User: The target is glutathione S-transferase: MIYHLAPLDDWLRDPGRPYTAASLLTEGFLHCSPDETTVLAVANQYFPDSPDPLMALLIEEKLVEPMVKWEAATGGPPPGSTPGVLFPHIYGRLNRTAVVGLEKVERGPDGRWAALRPWS

The starting design is a 64-residue minibinder: QPLFIPPVERVVELSEDMSEPAQLAALIEVTRRMLASGKLSGRDQRKLERVLREAERRQRALQQ

Structure prediction before any mutation:
């Protein structure tokens, strides 16, 4: 299981087409995280003020059609991530059939992203 | 950090999916940079000019 952060509206847009993000143009791949601890660290470092709802796409790596490479973070791992962590990068548009779950990233009492919760 | 230069056909393909303000800004920036490079074929230059015009039109439409 790998995780991708997206605003809900980004996920809902054009559901008959593969999922895309600006990083495909600017970096050549989609950013993913290897586990819940790491995706929460990424959310707090890069999305601290994102409007609700912020979602984690639960992606089954073996269902991903584009190439997936496990690489070190370009800017270093965010604080609170697992030491020595590698990050899955998806080198292409994400086929939606690879997304097997959708969870809401939930803020704790201090306003930081604290948990993933089933969304519905 | 080295700048990533996507393949022209990737830019054309992704341009149909880019509708958010941040996505359009990235598309416009990357497309302008590629057009300014002087390294494009005439066919690829025409393709990217069309992409740029449409992306700029969509960006202006979001400001209204």
């Amino acid at each position: 299981m790998i995780y991708h952060l997206a605003p809900l509206d980004d996920w809902l847009r054009d559901p008959g087409r593969p999922y895309t993000a600006a990083s495909l143009l600017t970096e050549g791949f989609l950013h993913c995280s290897p586990d819940e601890t790491t995706v929460l660290a990424v959310a707090n470092q890069y999305f601290p003020d994102s409007p609700d709802p912020l979602m984690a796409l639960l992606i089954e790596e073996k269902l991903v059609e584009p190439m997936v490479k496990w690489e070190a973070a370009t800017g270093g791992p965010p604080p609170g991530s697992t030491p020595g962590v590698l990050f899955p990068h998806i080198y292409g548009r994400l086929n939606r059939t690879a997304v097997v779950g959708l969870e809401k990233v939930e803020r704790g009492p201090d306003g930081r992203w604290a948990a993933l919760r089933p969304w519905s | 950090q080295p700048l990533f230069i996507p393949p022209v056909e990737r830019v054309v393909e992704l341009s149909e999916d880019m509708s958010e303000p941040a996505q359009l800004a990235a598309l416009i920036e990357v497309t302008r940079r590629m057009l300014a490079s002087g390294k494009l074929s005439g066919r690829d230059q025409r393709k990217l000019e069309r992409v740029l015009r449409e992306a700029e039109r969509r960006q202006r439409a979001l400001q209204q």

How does it sit on the target?

Expert: It has three helices, but no reliable placement on the target. All structures and binding changes here come from computation, not measurement. Each mutant carries swaps in the binder and is compared with the template, meaning the best design so far.

User: What do Arg10Asp and Asp17Asn do?

Expert: The modelled interaction stays about the same. These swaps reverse one charge and remove another in helix 1, but the binder's position remains too uncertain to assign contacts.

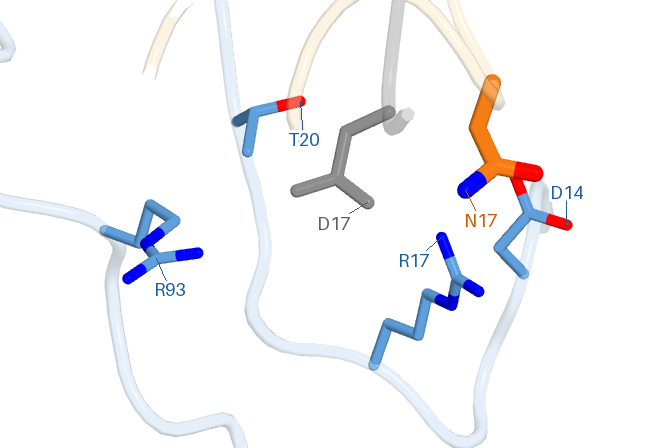
Asp17Asn, with the old side chain in gray, the new in orange, and target Asp14, Arg17, Thr20 and Arg93 in blue. Throughout, dashed lines are the polar contacts of just the one model drawn; the text goes by what most predictions agree on, which may be fewer bonds.

User: And Phe4Ser?

Expert: Predicted binding is essentially unchanged. This loop position trades an aromatic ring, which had no dependable placement, for a small polar group that finds no lasting partner on the target.

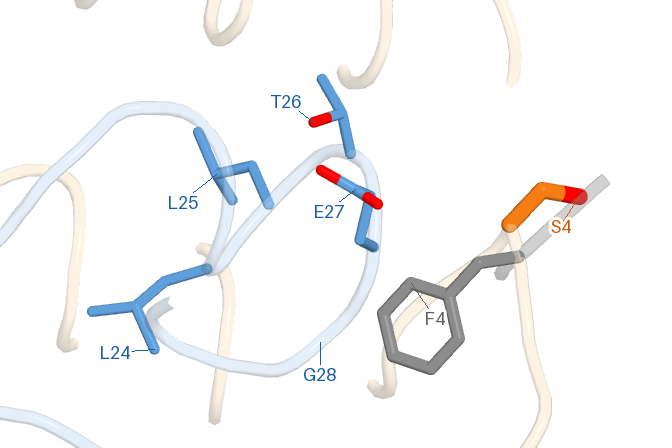
Phe4Ser with target residues Leu24 through Gly28.

User: What about Glu13Gln with Ala26Met?

Expert: The modelled interaction gets weaker. Helix 1 loses a charge and helix 2 gains a longer hydrophobic side chain. Neither version docks convincingly, so contacts cannot explain the decline.

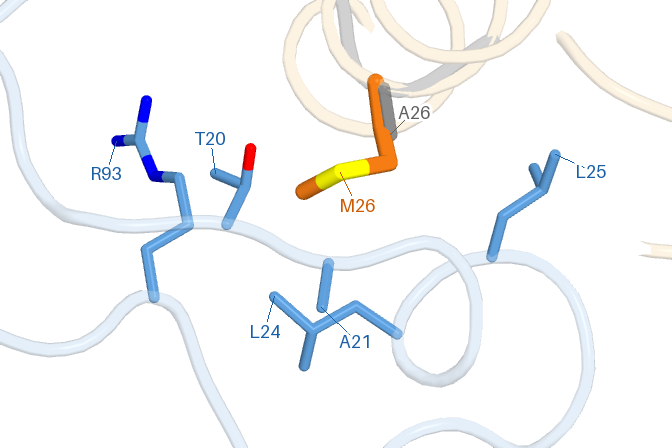
Ala26Met, with the old binder overlaid on the new pose, and target Thr20, Ala21, Leu24, Leu25 and Arg93.

User: And Ala26Trp alone?

Expert: This also weakens the modelled interaction. There is no trustworthy pose before or after, but the single swap suggests that a bulky ring is a poor fit here on helix 2.

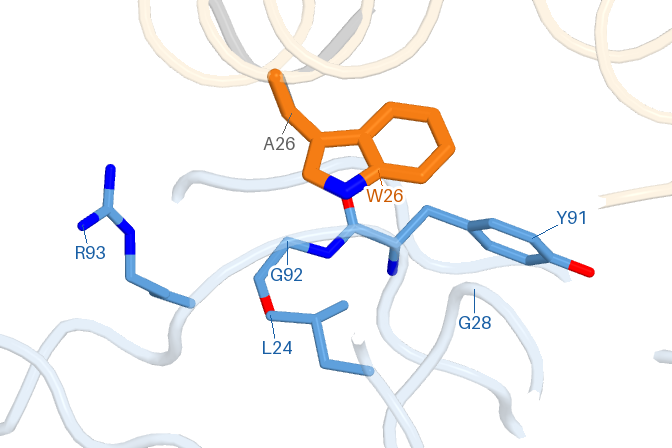
Ala26Trp, with the old binder overlaid on the new pose, and target Leu24, Gly28, Tyr91 and Arg93.

User: How do Ser19Tyr and Lys47Glu fare?

Expert: They leave the modelled interaction much as it was. The old residues had no assignable contacts, and neither the loop tyrosine nor the helix 3 glutamate consistently reaches the target.

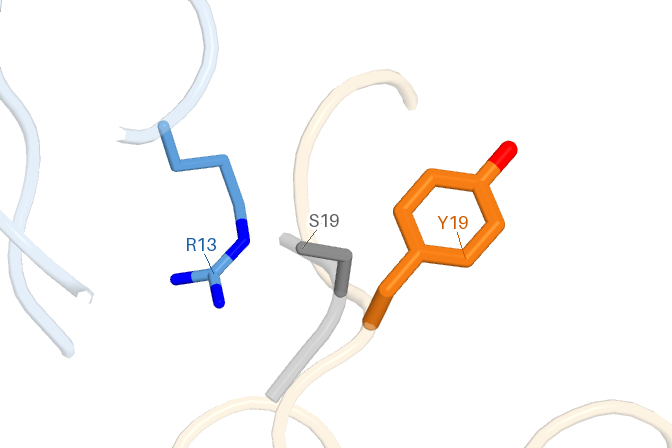
Ser19Tyr with target Arg13.

User: Suppose Ser19Tyr comes with Met18Phe.

Expert: Again the modelled interaction holds level, so the starting design remains the template. Where methionine had no settled position, loop residue Phe18 lies against target Ala21, Ala22 and Leu25, though this brings no overall gain. Tyr19 still lacks a steady partner.

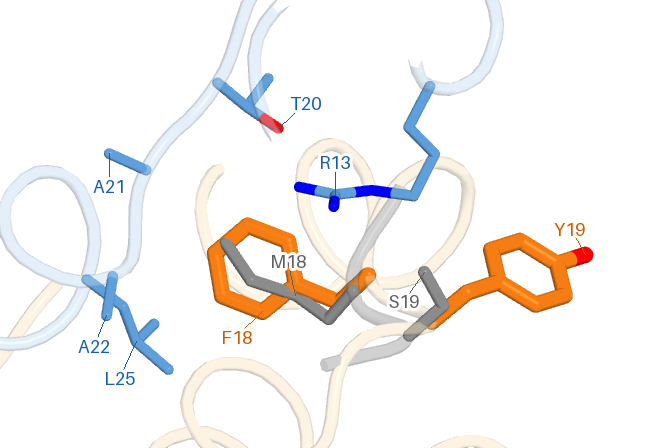
Met18Phe and Ser19Tyr with target Arg13, Thr20, Ala21, Ala22 and Leu25.

User: What about Met18Phe with Leu27Thr?

Expert: The modelled interaction gets stronger, and this mutant becomes the template. The previously unplaced binder now rests Phe18 on target Ala21, Ala22 and Leu25, a nonpolar patch suited to an aromatic ring. Thr27, on helix 2, only grazes target Leu25. Since Phe18 makes the same contacts alongside Tyr19 without a gain, the benefit may depend on Thr27 or on the combination.

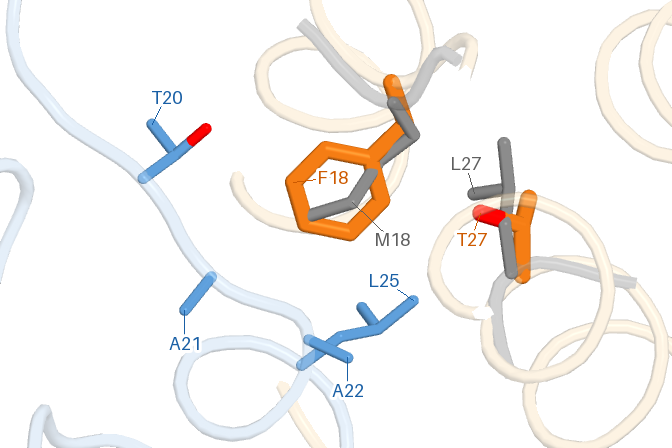
Met18Phe and Leu27Thr with target Thr20, Ala21, Ala22 and Leu25.

User: From there, what do Thr27Trp and Val30Tyr do?

Expert: They make the modelled interaction far weaker. In the template, Thr27 skims target Leu25 and Val30 sits against target Leu25 and Thr26. With both enlarged, the binder loses its defined position, perhaps because this face of helix 2 lacks room for the rings.

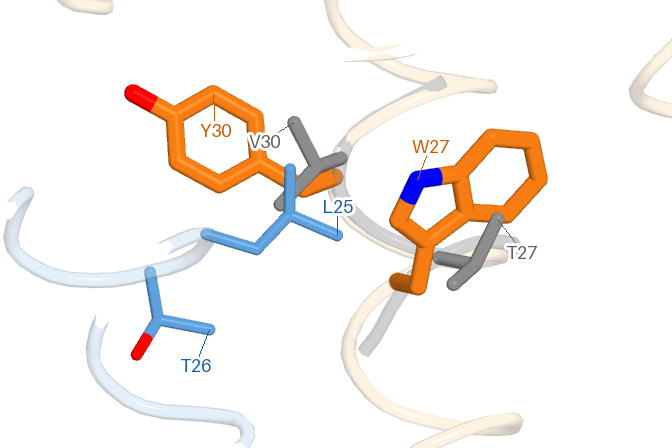
Val30Tyr and Thr27Trp overlaid on the template's pose, with target Leu25 and Thr26.

User: And Ala26Val?

Expert: There is no real change in the modelled interaction, so alanine stays. It lightly brushes target Ala22, Leu25 and Thr26, whereas valine presses more fully on the latter two. A modest increase in size seems to be tolerated.

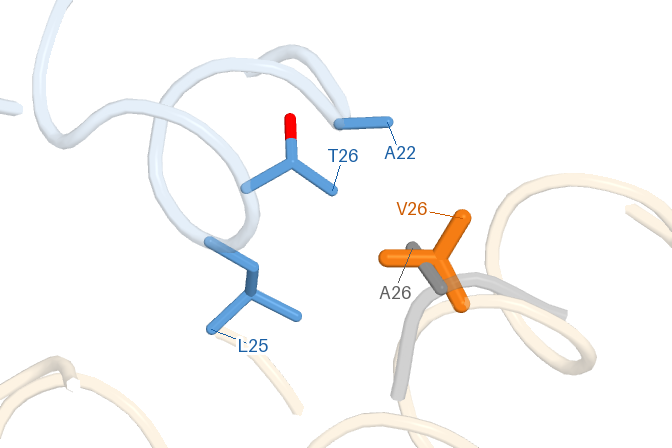
Ala26Val with target Ala22, Leu25 and Thr26.

User: What happens with Phe4Leu and Val30Leu?

Expert: The modelled interaction weakens sharply. The template's Phe4 lies along target Leu25, Thr26, Glu27 and Gly28, with Val30 sharing the first two, and the mutant has no reliable pose. Both swaps keep hydrophobic character, so shape probably matters at one or both sites.

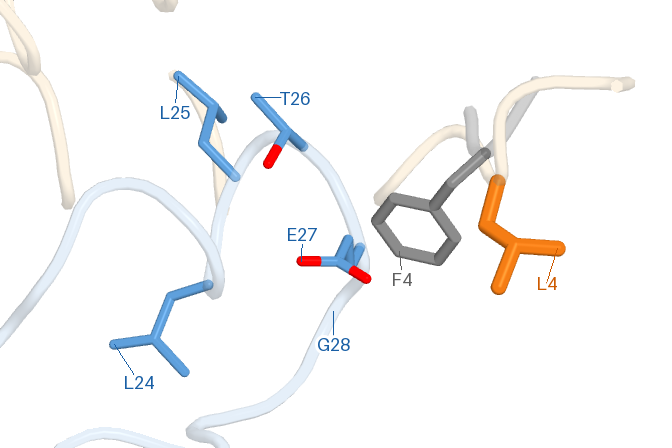
Phe4Leu overlaid on the template's pose, with target Leu24 through Gly28.

User: What does Glu20Gln do?

Expert: Predicted binding is about the same, and the swap is not kept. This loop glutamate forms a salt bridge with target Arg13. Glutamine still leans on that arginine without the charge pairing, which suggests the bridge adds little.

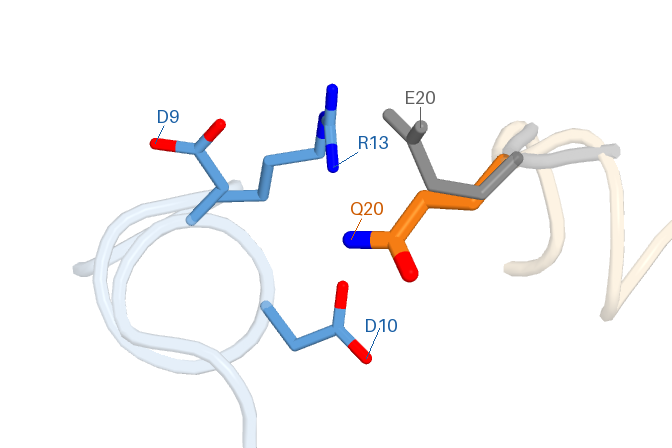
Glu20Gln with target Asp9, Asp10 and Arg13.

User: How about Phe4Ile with Leu14Phe?

Expert: The result is a much weaker modelled interaction. Leu14, on helix 1, normally nestles against target Thr20, Leu24, Leu25 and Arg93, but the mutant cannot be placed with confidence. A ring may crowd that spot, or branched isoleucine may fail to cover the stretch under Phe4.

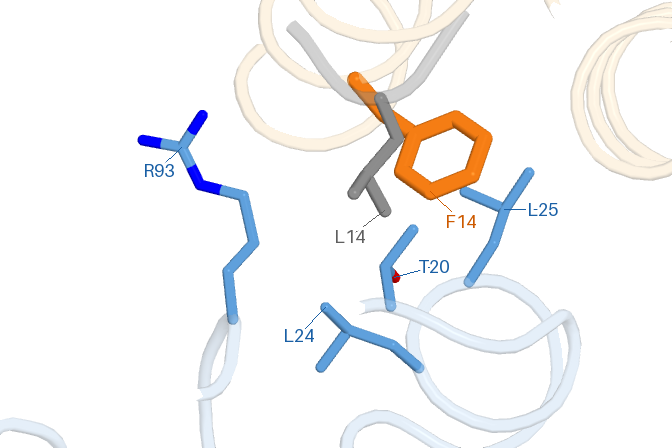
Leu14Phe with target Thr20, Leu24, Leu25 and Arg93.

User: And Phe4Lys with Ala26Phe?

Expert: The modelled interaction is far weaker, and no clear pose survives. A flexible, charged chain replaces the ring covering target Leu25 through Gly28, while position 26 gains bulk beside target Leu25 and Thr26. Either could be responsible.

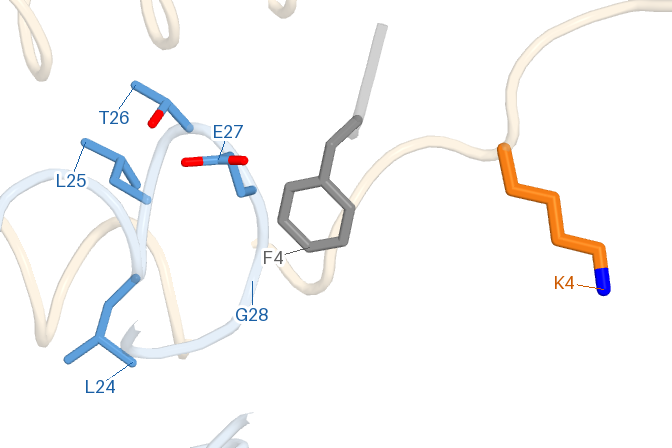
Phe4Lys overlaid on the template's pose, with target Leu24 through Gly28.

User: What if Phe4Lys is paired with Gln23Trp?

Expert: That too greatly weakens the modelled interaction. Gln23, on helix 2, just reaches target Thr20 and Ala22 in the template. With tryptophan there and the Phe4 ring gone, the docking becomes uncertain.

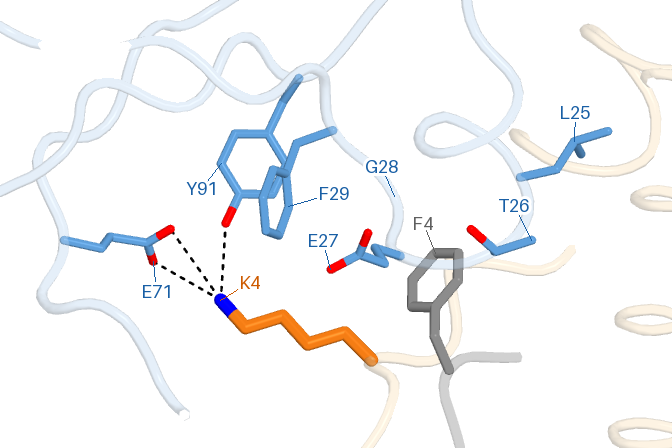
Phe4Lys with target Leu25 through Phe29, Glu71 and Tyr91.

User: And Phe4Lys with Val11Trp?

Expert: Once more the modelled interaction gets much weaker. Val11, on helix 1, rests on target Leu25, and the mutant has no settled placement. Lys4 is the common suspect in these pairs, but each also introduces a large aromatic residue at the interface.

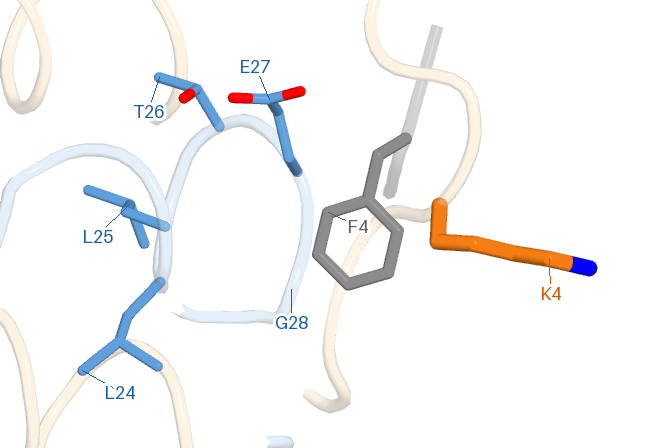
Phe4Lys superimposed on the template's pose, with target Leu24 through Gly28.

User: What do Arg10Tyr and Glu20Gly do?

Expert: The modelled interaction becomes far stronger, and both swaps enter the template. Arg10 only brushes target Gly28, whereas Tyr10 lies against target Leu24 and hydrogen-bonds to its backbone, a good use of a ring tipped with a hydroxyl. Gly20 gives up the salt bridge and scarcely meets target Arg13.

Nearby, binder Ser19 gains a hydrogen bond to target Asp14, and binder Gln23 now hydrogen-bonds to the side chain and backbone of target Thr20. Glycine's flexibility may let the loop settle, though the two swaps' contributions cannot be separated.

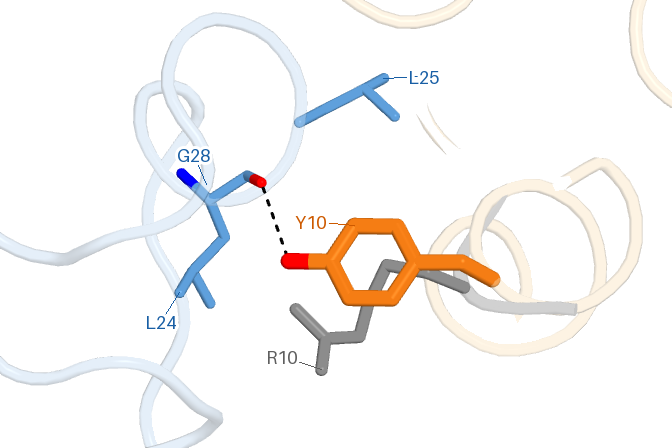
Arg10Tyr with target Leu24, Leu25 and Gly28.

User: On that template, what about Phe4Leu and Val11Trp?

Expert: They leave the modelled interaction far weaker. Phe4 and Val11 both bear on target Leu25, and replacing them leaves no dependable pose. Shrinking one while enlarging the other probably spoils the fit around that leucine.

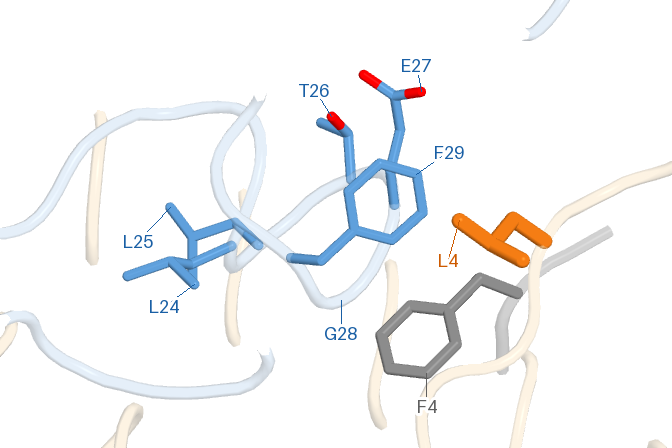
Phe4Leu with target Leu24 through Phe29.

User: And Phe4His with Gly20Gln?

Expert: The modelled interaction weakens by a wide margin. His4 keeps contact with target Glu27 and Gly28 but loses Leu25 and Thr26, as might be expected of a smaller, more polar ring. Gln20 meets target Arg13 more fully than glycine does. Elsewhere, Tyr10 stops packing against target Leu24, Phe18 leaves target Ala22, and Ser19 loses its bond to target Asp14. Either swap could cause this wider loosening.

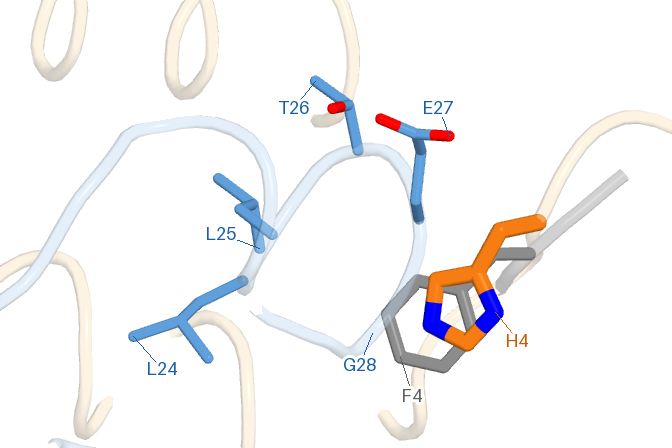
Phe4His with target Leu24 through Gly28.

User: What does Gln23Glu do?

Expert: It strengthens the modelled interaction and is carried forward. Like glutamine, Glu23 hydrogen-bonds to the side chain of target Thr20, but its backbone bond moves from target Thr20 to Ala21, and it fits snugly against both. Binder Ala26 loses its contact with target Ala22. A carboxylate is a good acceptor for hydroxyl and backbone NH groups, which plausibly explains the gain.

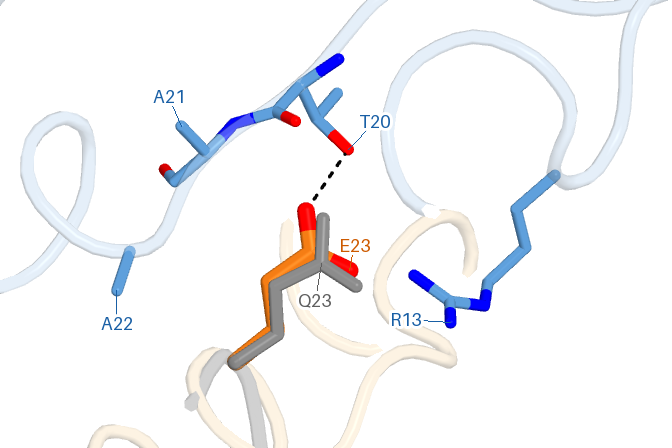
Gln23Glu with target Arg13, Thr20, Ala21 and Ala22.

User: Where does that leave the design?

Expert: The best design overall is: QPLFIPPVEYVVELSEDFSGPAELAATIEVTRRMLASGKLSGRDQRKLERVLREAERRQRALQQ

It carries Arg10Tyr, Met18Phe, Glu20Gly, Gln23Glu and Leu27Thr. Its modelled interaction is far stronger than the starting design's, and its interface is predicted with confidence.

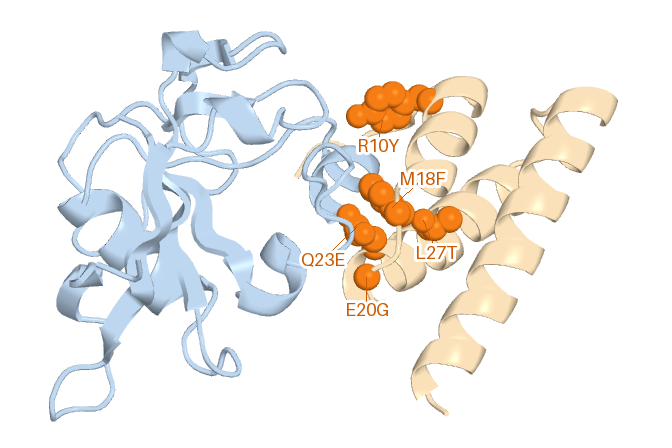
The whole final complex, with the target in pale blue, the binder in pale orange, and side chains that differ from the start as orange spheres.

User: What does this target want from a binder?

Expert: The predictions favor a closely fitted hydrophobic cluster around target Leu25, supplied by binder Phe4, Val11, Leu14, Phe18 and Val30. The rings reach outward, Phe4 along target Thr26 to Gly28 and Phe18 over target Thr20 to Ala22, while the aliphatic residues complete the cluster.

Around it, they favor well-placed polar groups: tyrosine at binder position 10 for target Leu24 and its backbone, serine at 19 for target Asp14, and glutamate at 23 for target Thr20 and Ala21. Binder Asp17 forms a salt bridge with target Arg93, though its value is untested in this pose, and a bridge to target Arg13 appears dispensable. Glycine at binder position 20 and threonine at 27 belong to favorable pairs, without separate evidence for either.

The predictions argue against large side chains at binder position 26, where alanine or valine suffices. They also discourage replacing Phe4 once the binder has a defined pose, or adding bulk at binder positions 11, 14, 23, 27 and 30, although those warnings rest on paired swaps.